Mutational analysis of a minibinder against a Sphingomonas DUF1579 domain-containing protein

Target sequence: MSADDVRDLSGAWHGIFNYPHSAPPTDFEATINDSAGALVGSITEVDPITGETLTATLDGGRTGTRVHFTKYYEADDENFDTVFYEGQVAEDGLEIHGRWNIPGAWSGSFIMIRAKGAEATIEAGIAQTVR

Starting binder sequence: SKMSEEERERKLDALMKVLKKLLKEGDREAAIYAVEQFVGWYVFRNSESAEELLRDLLRRVREVFGEEDFEEVKEFASEFLQ

Computed backbone of the complex, before any changes:
């Protein structure tokens, strides 16, 4: 696999992000298209109270292992804030981790793991390698 | 922009239904967890509505929690009410 292939973020990702003050984290699914570092994609999240699906778009950039993107919620009756993400791609290209930020309000951490290479262990918060 | 009062009430109604079911089943820890999930999902995602939603949340959940559990939720929420 070429170095460009390892850094190409195209594909499906399982993600989890946390909130300030120990509120339970939220899982999300993302599909990213990475065209030479130009990122576009979609995100789905599930409301843990109602079970309703919420969708968002993302756009951003990647330079080497450094990643940034902005998440915009679609059909948003709740008027959810736009969220800024910055992170790093792991050397094996299978993980992205970093921080999200809503300027003037809150920030937290996130991790994303490739859906095809990683089993669905993100919901446990820590990789299931210790089970 | 802010979530409307009507929208806040709809979200709280959905939460209250979940809480009443869990508490009827005796699962106090899951009920507290559901409140915490609500805060993460709705409060931390709309900064302009956060204080109003937290106030409404505490008013509504006091209706169904016993004193000890309500104090735990209130302690959790108090970190955001400044």

The site on the DUF1579 protein combines strand residues, including F17, E45, D47, Y73 and W106, with loops at Y19–P24, P48–T50 and D77–D81. The 82-residue binder meets it mainly through helix 2 and the following loop. All structures and binding outcomes here are computed predictions, with no affinity measurements behind them. Mutations always refer to the binder, and each trial modifies the running best, initially the starting design.

Trial 1. A34V+F38I alters helix 2, where A34 grazes target I49 and F38 rests against it. Our calculations indicate that the pair strongly disfavors complex formation. No reliable pose emerges. Two β-branched side chains may suit this helix poorly, but their effects cannot be separated.

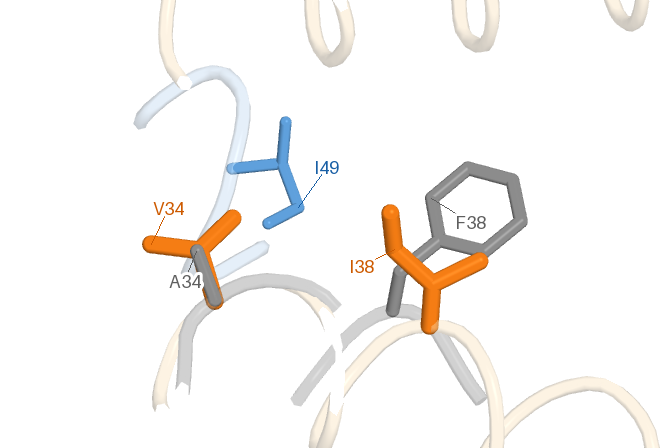
Close-up of A34V+F38I on the earlier pose near target I49, with old side chains gray, new ones orange and target residues blue. Each close-up shows one of several predicted models, with close polar atoms joined by dashes; the description keeps to bonds found in a majority of the models.

Trial 2. R45Q+S47A changes two polar contacts. Binder R45 forms a salt bridge with target E45 and hydrogen bonds with Y19 and Y73, while binder S47 hydrogen-bonds to target D81. The probable effect on binding is a large impairment. The complex cannot be modelled with confidence, perhaps because a charge and a hydroxyl are removed together.

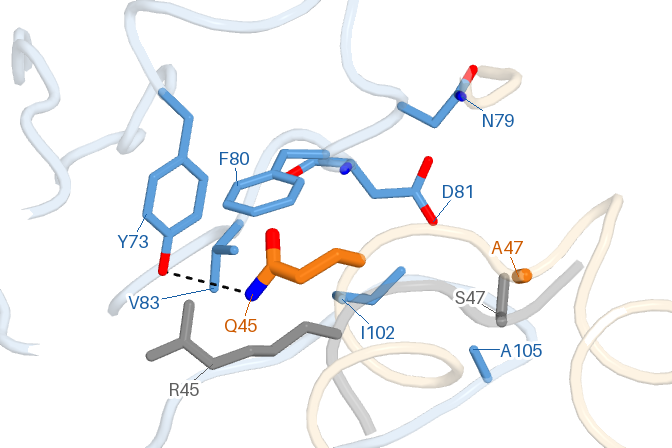
Close-up of R45Q+S47A with target residues including Y73, F80 and D81.

Trial 3. Y42D+F44W replaces two helix 2 aromatics. Y42 hydrogen-bonds to target D47, and F44 lies against target Y19, P20 and W106. Against the running best, the pair likely loses on binding by a wide margin. With no dependable pose, charge repulsion at 42 and crowding at 44 are both possible causes.

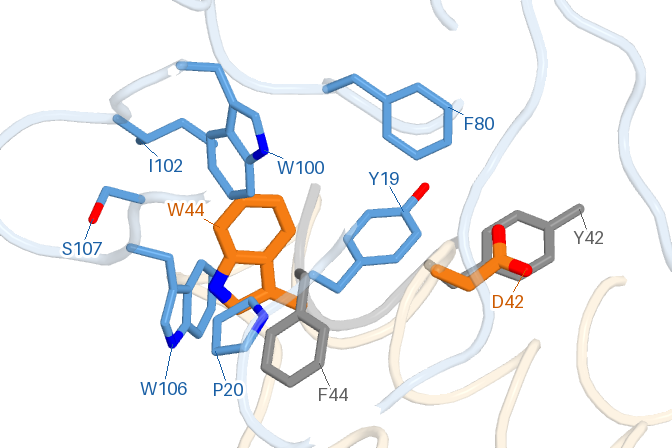
Close-up of Y42D+F44W on the earlier pose, with target residues including Y19, P20 and W106.

Trial 4. V43N changes a helix 2 valine that only brushes target W106. The mutation is predicted to hurt binding severely. No convincing pose is found, and so light a contact does not explain the loss. Valine may instead support the binder's own fold.

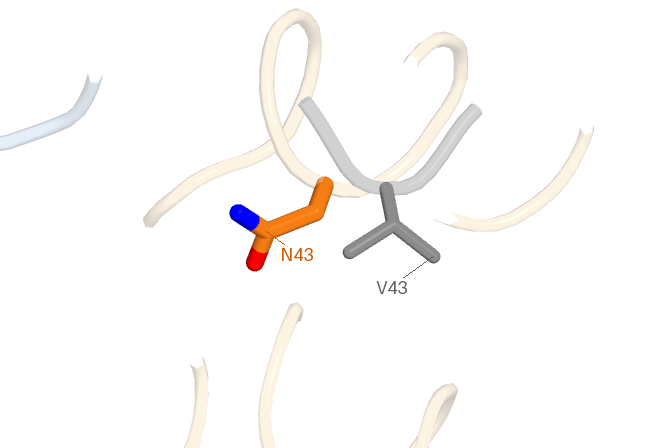
Close-up of V43N, with no target residue near enough to be drawn.

Trial 5. N46F sits in the loop after helix 2, where asparagine hydrogen-bonds to the backbone of target E78 and N79. The variant's predicted affinity comes out ahead of the running best. The ring lies against target E78, N79 and F80, and binder S1 gains contacts with the same loop. Burying this surface probably outweighs the lost hydrogen bonds. N46F is carried forward.

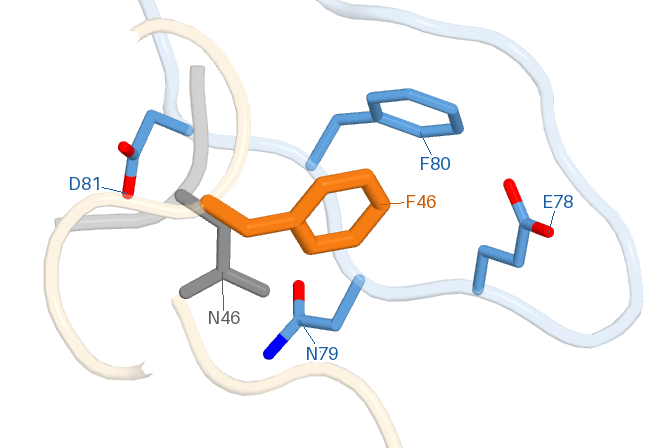
Close-up of N46F with target E78, N79, F80 and D81.

Trial 6. Y42D, now alone, replaces the tyrosine that hydrogen-bonds to target D47. The variant's modelled grip is far looser than before, and no trustworthy pose remains. Aspartate probably both misses the hydrogen bond and repels D47. This mutation could account for trial 3 by itself, leaving the effect of F44W unknown.

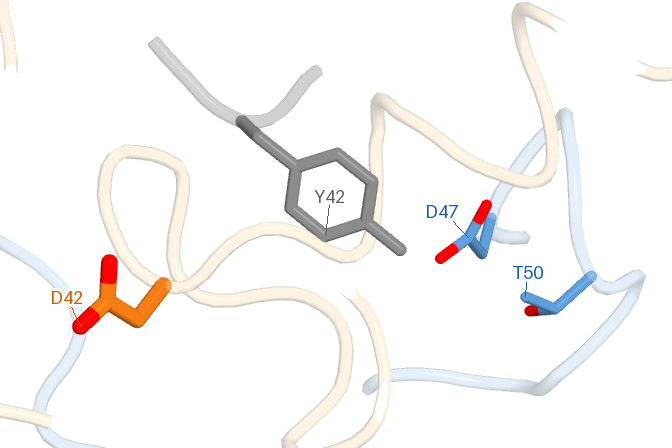
Close-up of Y42D on the earlier pose, with target D47 and T50.

Trial 7. F38L+R45Y changes the ring that covers target I49 and the arginine that engages target Y19, E45 and Y73. Our calculations indicate that the pair heavily disfavors complex formation. The binder has no well-defined placement. Tyrosine cannot supply the salt bridge, although F38L may also contribute.

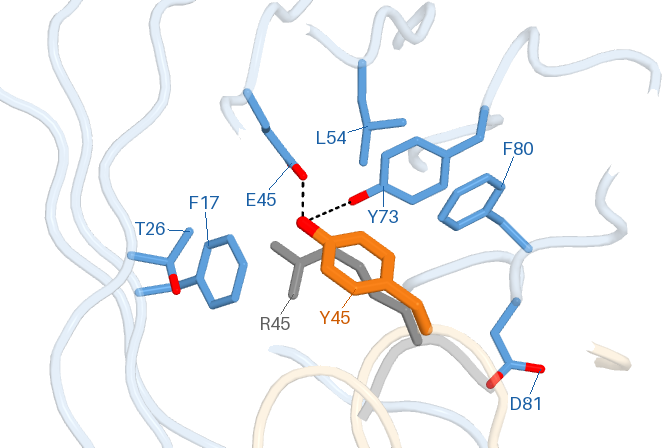
Close-up of R45Y with target residues including E45, Y73, F80 and D81.

Trial 8. L15A shortens a helix 1 leucine that rests on target I49. A large impairment of binding is probable, and the pose becomes uncertain. Alanine is likely too small to fill the nonpolar space between I49 and the binder's helices.

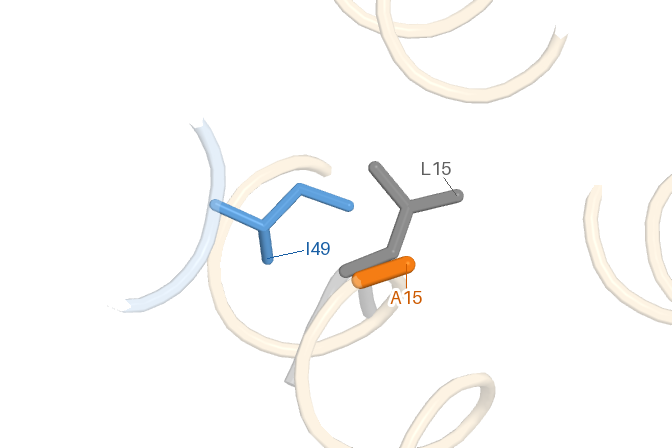
Close-up of L15A with target I49.

Trial 9. R45M puts a long, uncharged side chain in place of the arginine paired with target E45. Against the running best, it likely loses heavily on binding. Methionine still touches target Y73 and F80, but the salt bridge and the hydrogen bonds to Y19 and Y73 disappear. Packing alone appears insufficient here, consistent with the glutamine and tyrosine variants.

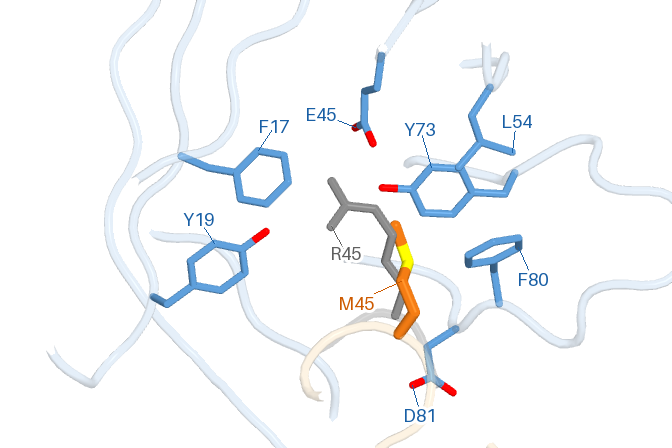
Close-up of R45M with target residues including Y19, E45, Y73 and F80.

Trial 10. S1L changes the binder's N-terminal serine, which hydrogen-bonds along target N79, F80 and D81. The mutation is expected to hurt binding greatly. Leucine makes only a backbone hydrogen bond to N79, and binder W41 and R45 lose contact with target L54 and Y73, respectively. A bulky terminus may disturb how the neighboring interface seats.

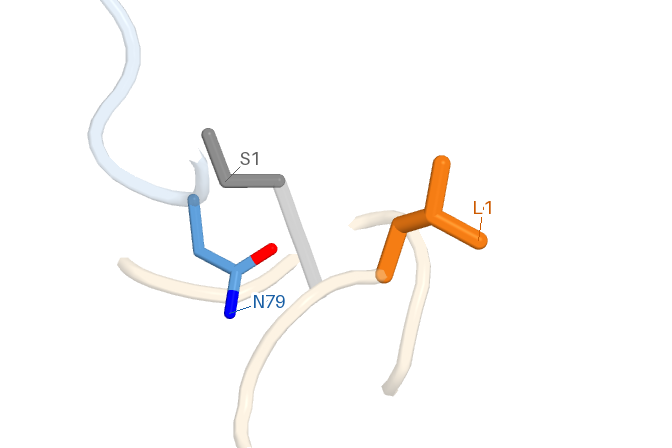
Close-up of S1L with target N79, the old binder laid onto the new pose.

Trial 11. S1G removes the side chain of the same serine beside target N79–D81. The variant's predicted affinity comes out ahead. Glycine retains just a backbone hydrogen bond to D81, and binder R45 no longer sits close to the like charge of target K71. Together with S1L, this suggests that small size matters more here than the serine's hydrogen bonds. S1G is carried forward.

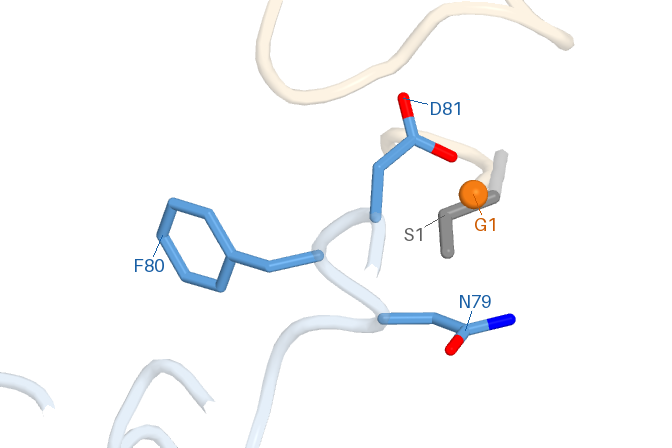
Close-up of S1G with target N79, F80 and D81.

Trial 12. W41F shrinks the helix 2 ring that spans target T26, E45–P48 and L54. The variant's computed grip is about as tight as before. Phenylalanine keeps these contacts except E45, and binder E79 gains hydrogen bonds to target S22. The smaller ring apparently covers enough of the patch. The running best keeps W41.

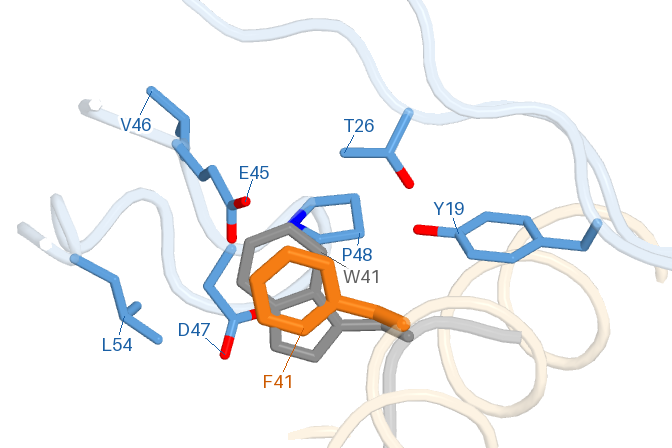
Close-up of W41F with target residues including T26, V46, D47, P48 and L54.

Trial 13. F80W enlarges a helix 4 ring that touches target H21. Our calculations indicate that it is roughly neutral toward complex formation. Tryptophan also reaches target Y19, P20 and W106, but binder V43 loses its backbone hydrogen bond to W106 and binder W41 leaves target T26. Gains and losses may cancel, and the mutation is not kept.

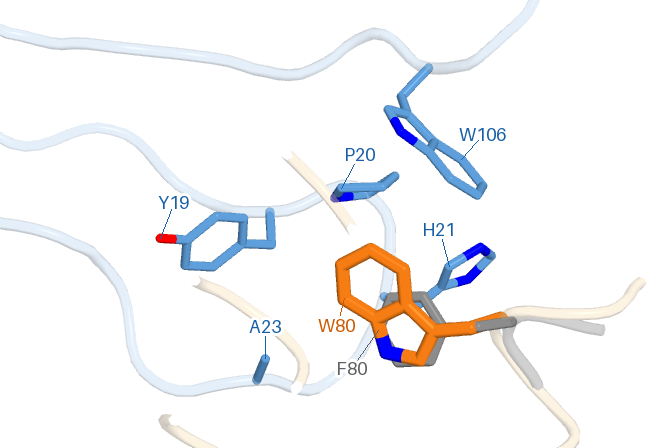
Close-up of F80W with target Y19, P20, H21, A23 and W106.

Trial 14. F46Y adds a hydroxyl to the ring lying on target E78, N79 and F80. The probable effect is impaired binding. Tyrosine hydrogen-bonds to E78 but loses the N79 contact and the backbone hydrogen bond to target D81. As with the original asparagine, a polar bond seems worth less here than a well-seated nonpolar ring.

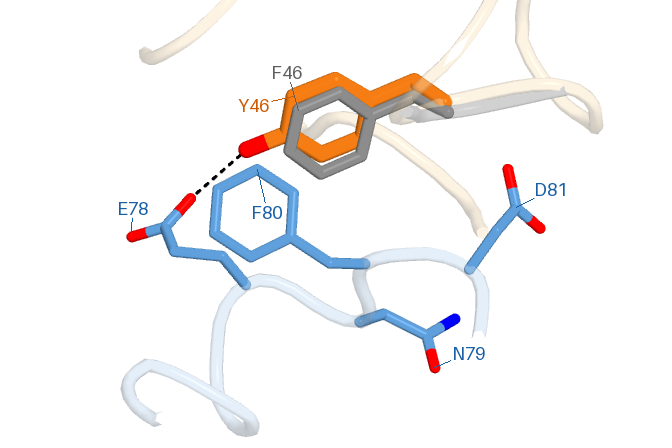
Close-up of F46Y with target E78, N79, F80 and D81.

Trial 15. L15E introduces a charge where leucine meets target I49. Against the running best, it likely loses on binding by a large margin, and no credible pose is obtained. Read with L15A, this suggests that the position needs both bulk and nonpolar character.

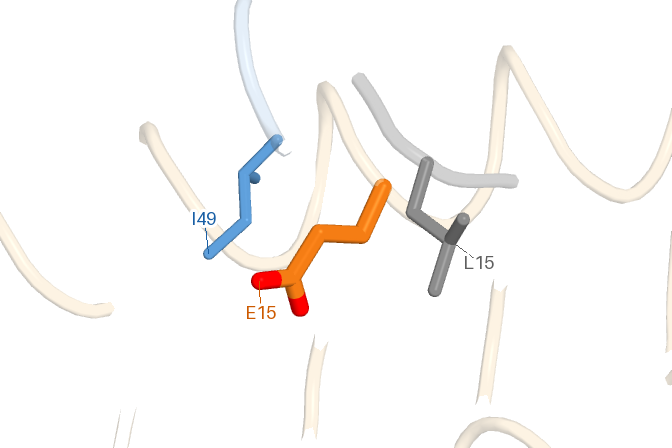
Close-up of L15E with target I49.

Trial 16. Q37W+F44R changes helix 2 where Q37 touches target P24 and P48 and F44 touches target Y19. The pair is predicted to hurt binding badly. Tryptophan adds contact with target I49. Arginine lies among target F17, Y19 and W100 and hydrogen-bonds to Y73, but approaches the positive K71, while binder R45 loses its hydrogen bond to Y19. A charge in this aromatic pocket is a plausible cause, though Q37W may share responsibility.

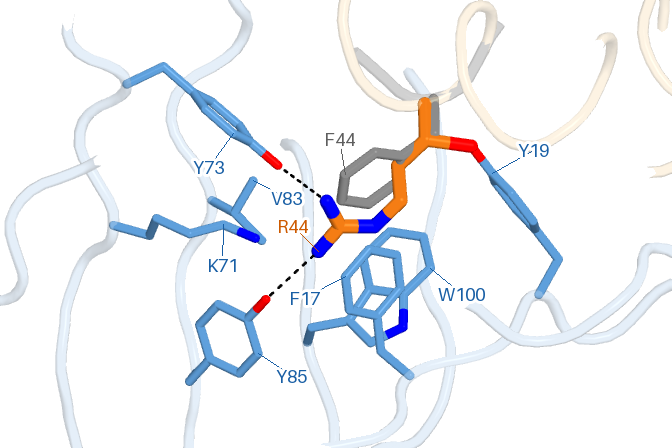
Close-up of F44R with target residues including F17, Y19, K71, Y73 and W100.

Trial 17. Y33L replaces a helix 2 tyrosine that lies against target P24. The variant's predicted affinity comes out behind. Leucine makes only glancing contact, probably because it lacks the flat aromatic face that stacks well on proline.

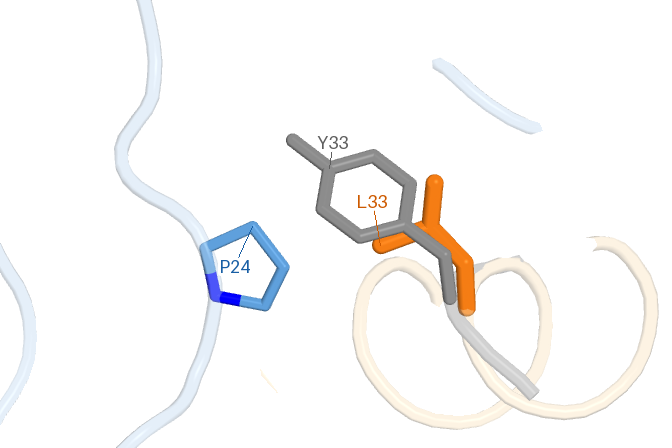
Close-up of Y33L with target P24.

Trial 18. W41F+F80W combines the mutations of trials 12 and 13, at the rings on the target's T26/E45–P48 patch and on H21. The modelled grip is looser than before. Binder W80 again reaches target Y19, P20 and W106, but F41 misses both T26 and E45, and binder V43 loses its hydrogen bond to W106. Losses that are tolerated separately may add up.

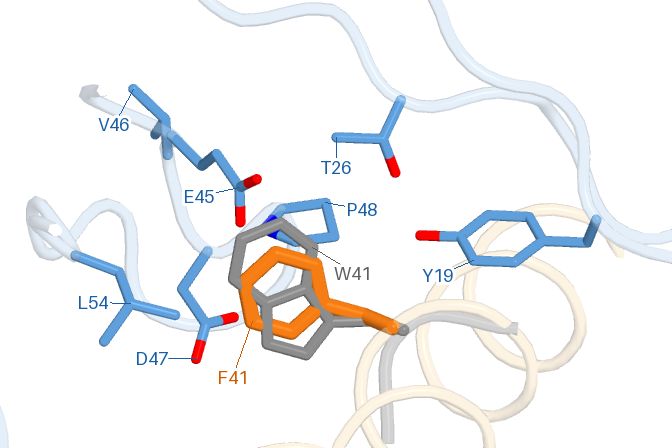
Close-up of W41F with target residues including T26, E45, D47 and L54.

Trial 19. R10K+F44V changes a helix 1 arginine that forms a salt bridge with target E52, and the phenylalanine on target Y19. Our calculations indicate that the pair favors complex formation. Lysine makes no persistent target contact, while valine nestles among target F17, Y19, W100 and W106, and binder R45 gains packing against Y19. A compact nonpolar group may fit this pocket better, but neither mutation is tested alone. Both are carried forward.

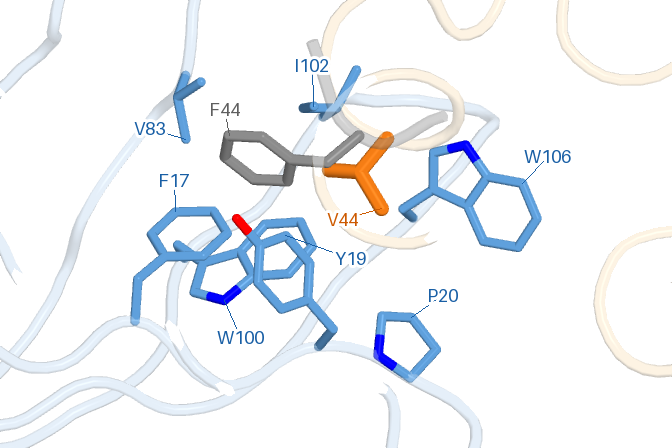
Close-up of F44V with target residues including F17, Y19, W100 and W106.

The best design overall carries S1G+R10K+F44V+N46F. It is predicted to bind far better than the starting design, with a confidently modelled interface.

Final binder sequence: GKMSEEEREKKLDALMKVLKKLLKEGDREAAIYAVEQFVGWYVVRFSESAEELLRDLLRRVREVFGEEDFEEVKEFASEFLQ

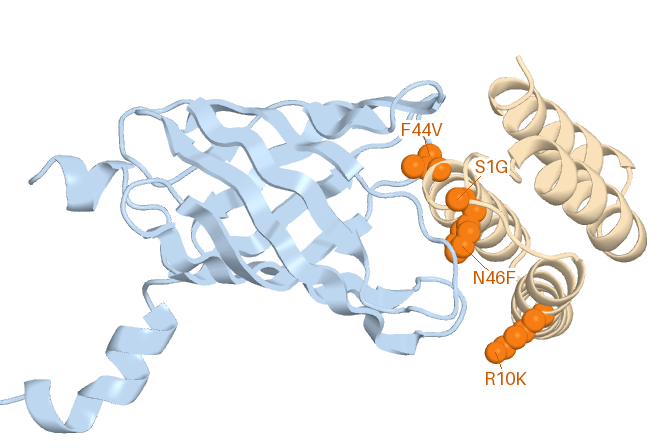
The final complex, with the target pale blue, the binder pale orange and side chains that differ from the start as orange spheres.

The predictions favor a binder that engages this target through helix 2 and its following loop, with specific polar contacts surrounded by nonpolar packing. They favor arginine at binder position 45 for target E45, Y19 and Y73, and tyrosine at 42 for target D47. Among the packing positions, they prefer leucine at 15 against target I49, tyrosine at 33 on P24, valine at 43 beside W106, and phenylalanine at 46 on the E78–F80 loop. Glycine is preferred at the N-terminus. Support for valine at 44, and for retaining F38 and S47, comes only from paired mutations.

Binder positions 41 and 80 each tolerate phenylalanine or tryptophan, but W41F and F80W are disfavored together. The predictions also argue against an acid at 42, an uncharged residue at 45, a small or charged one at 15, asparagine at 43, an added hydroxyl at 46, a bulky N-terminus and, less certainly, a positive charge at 44.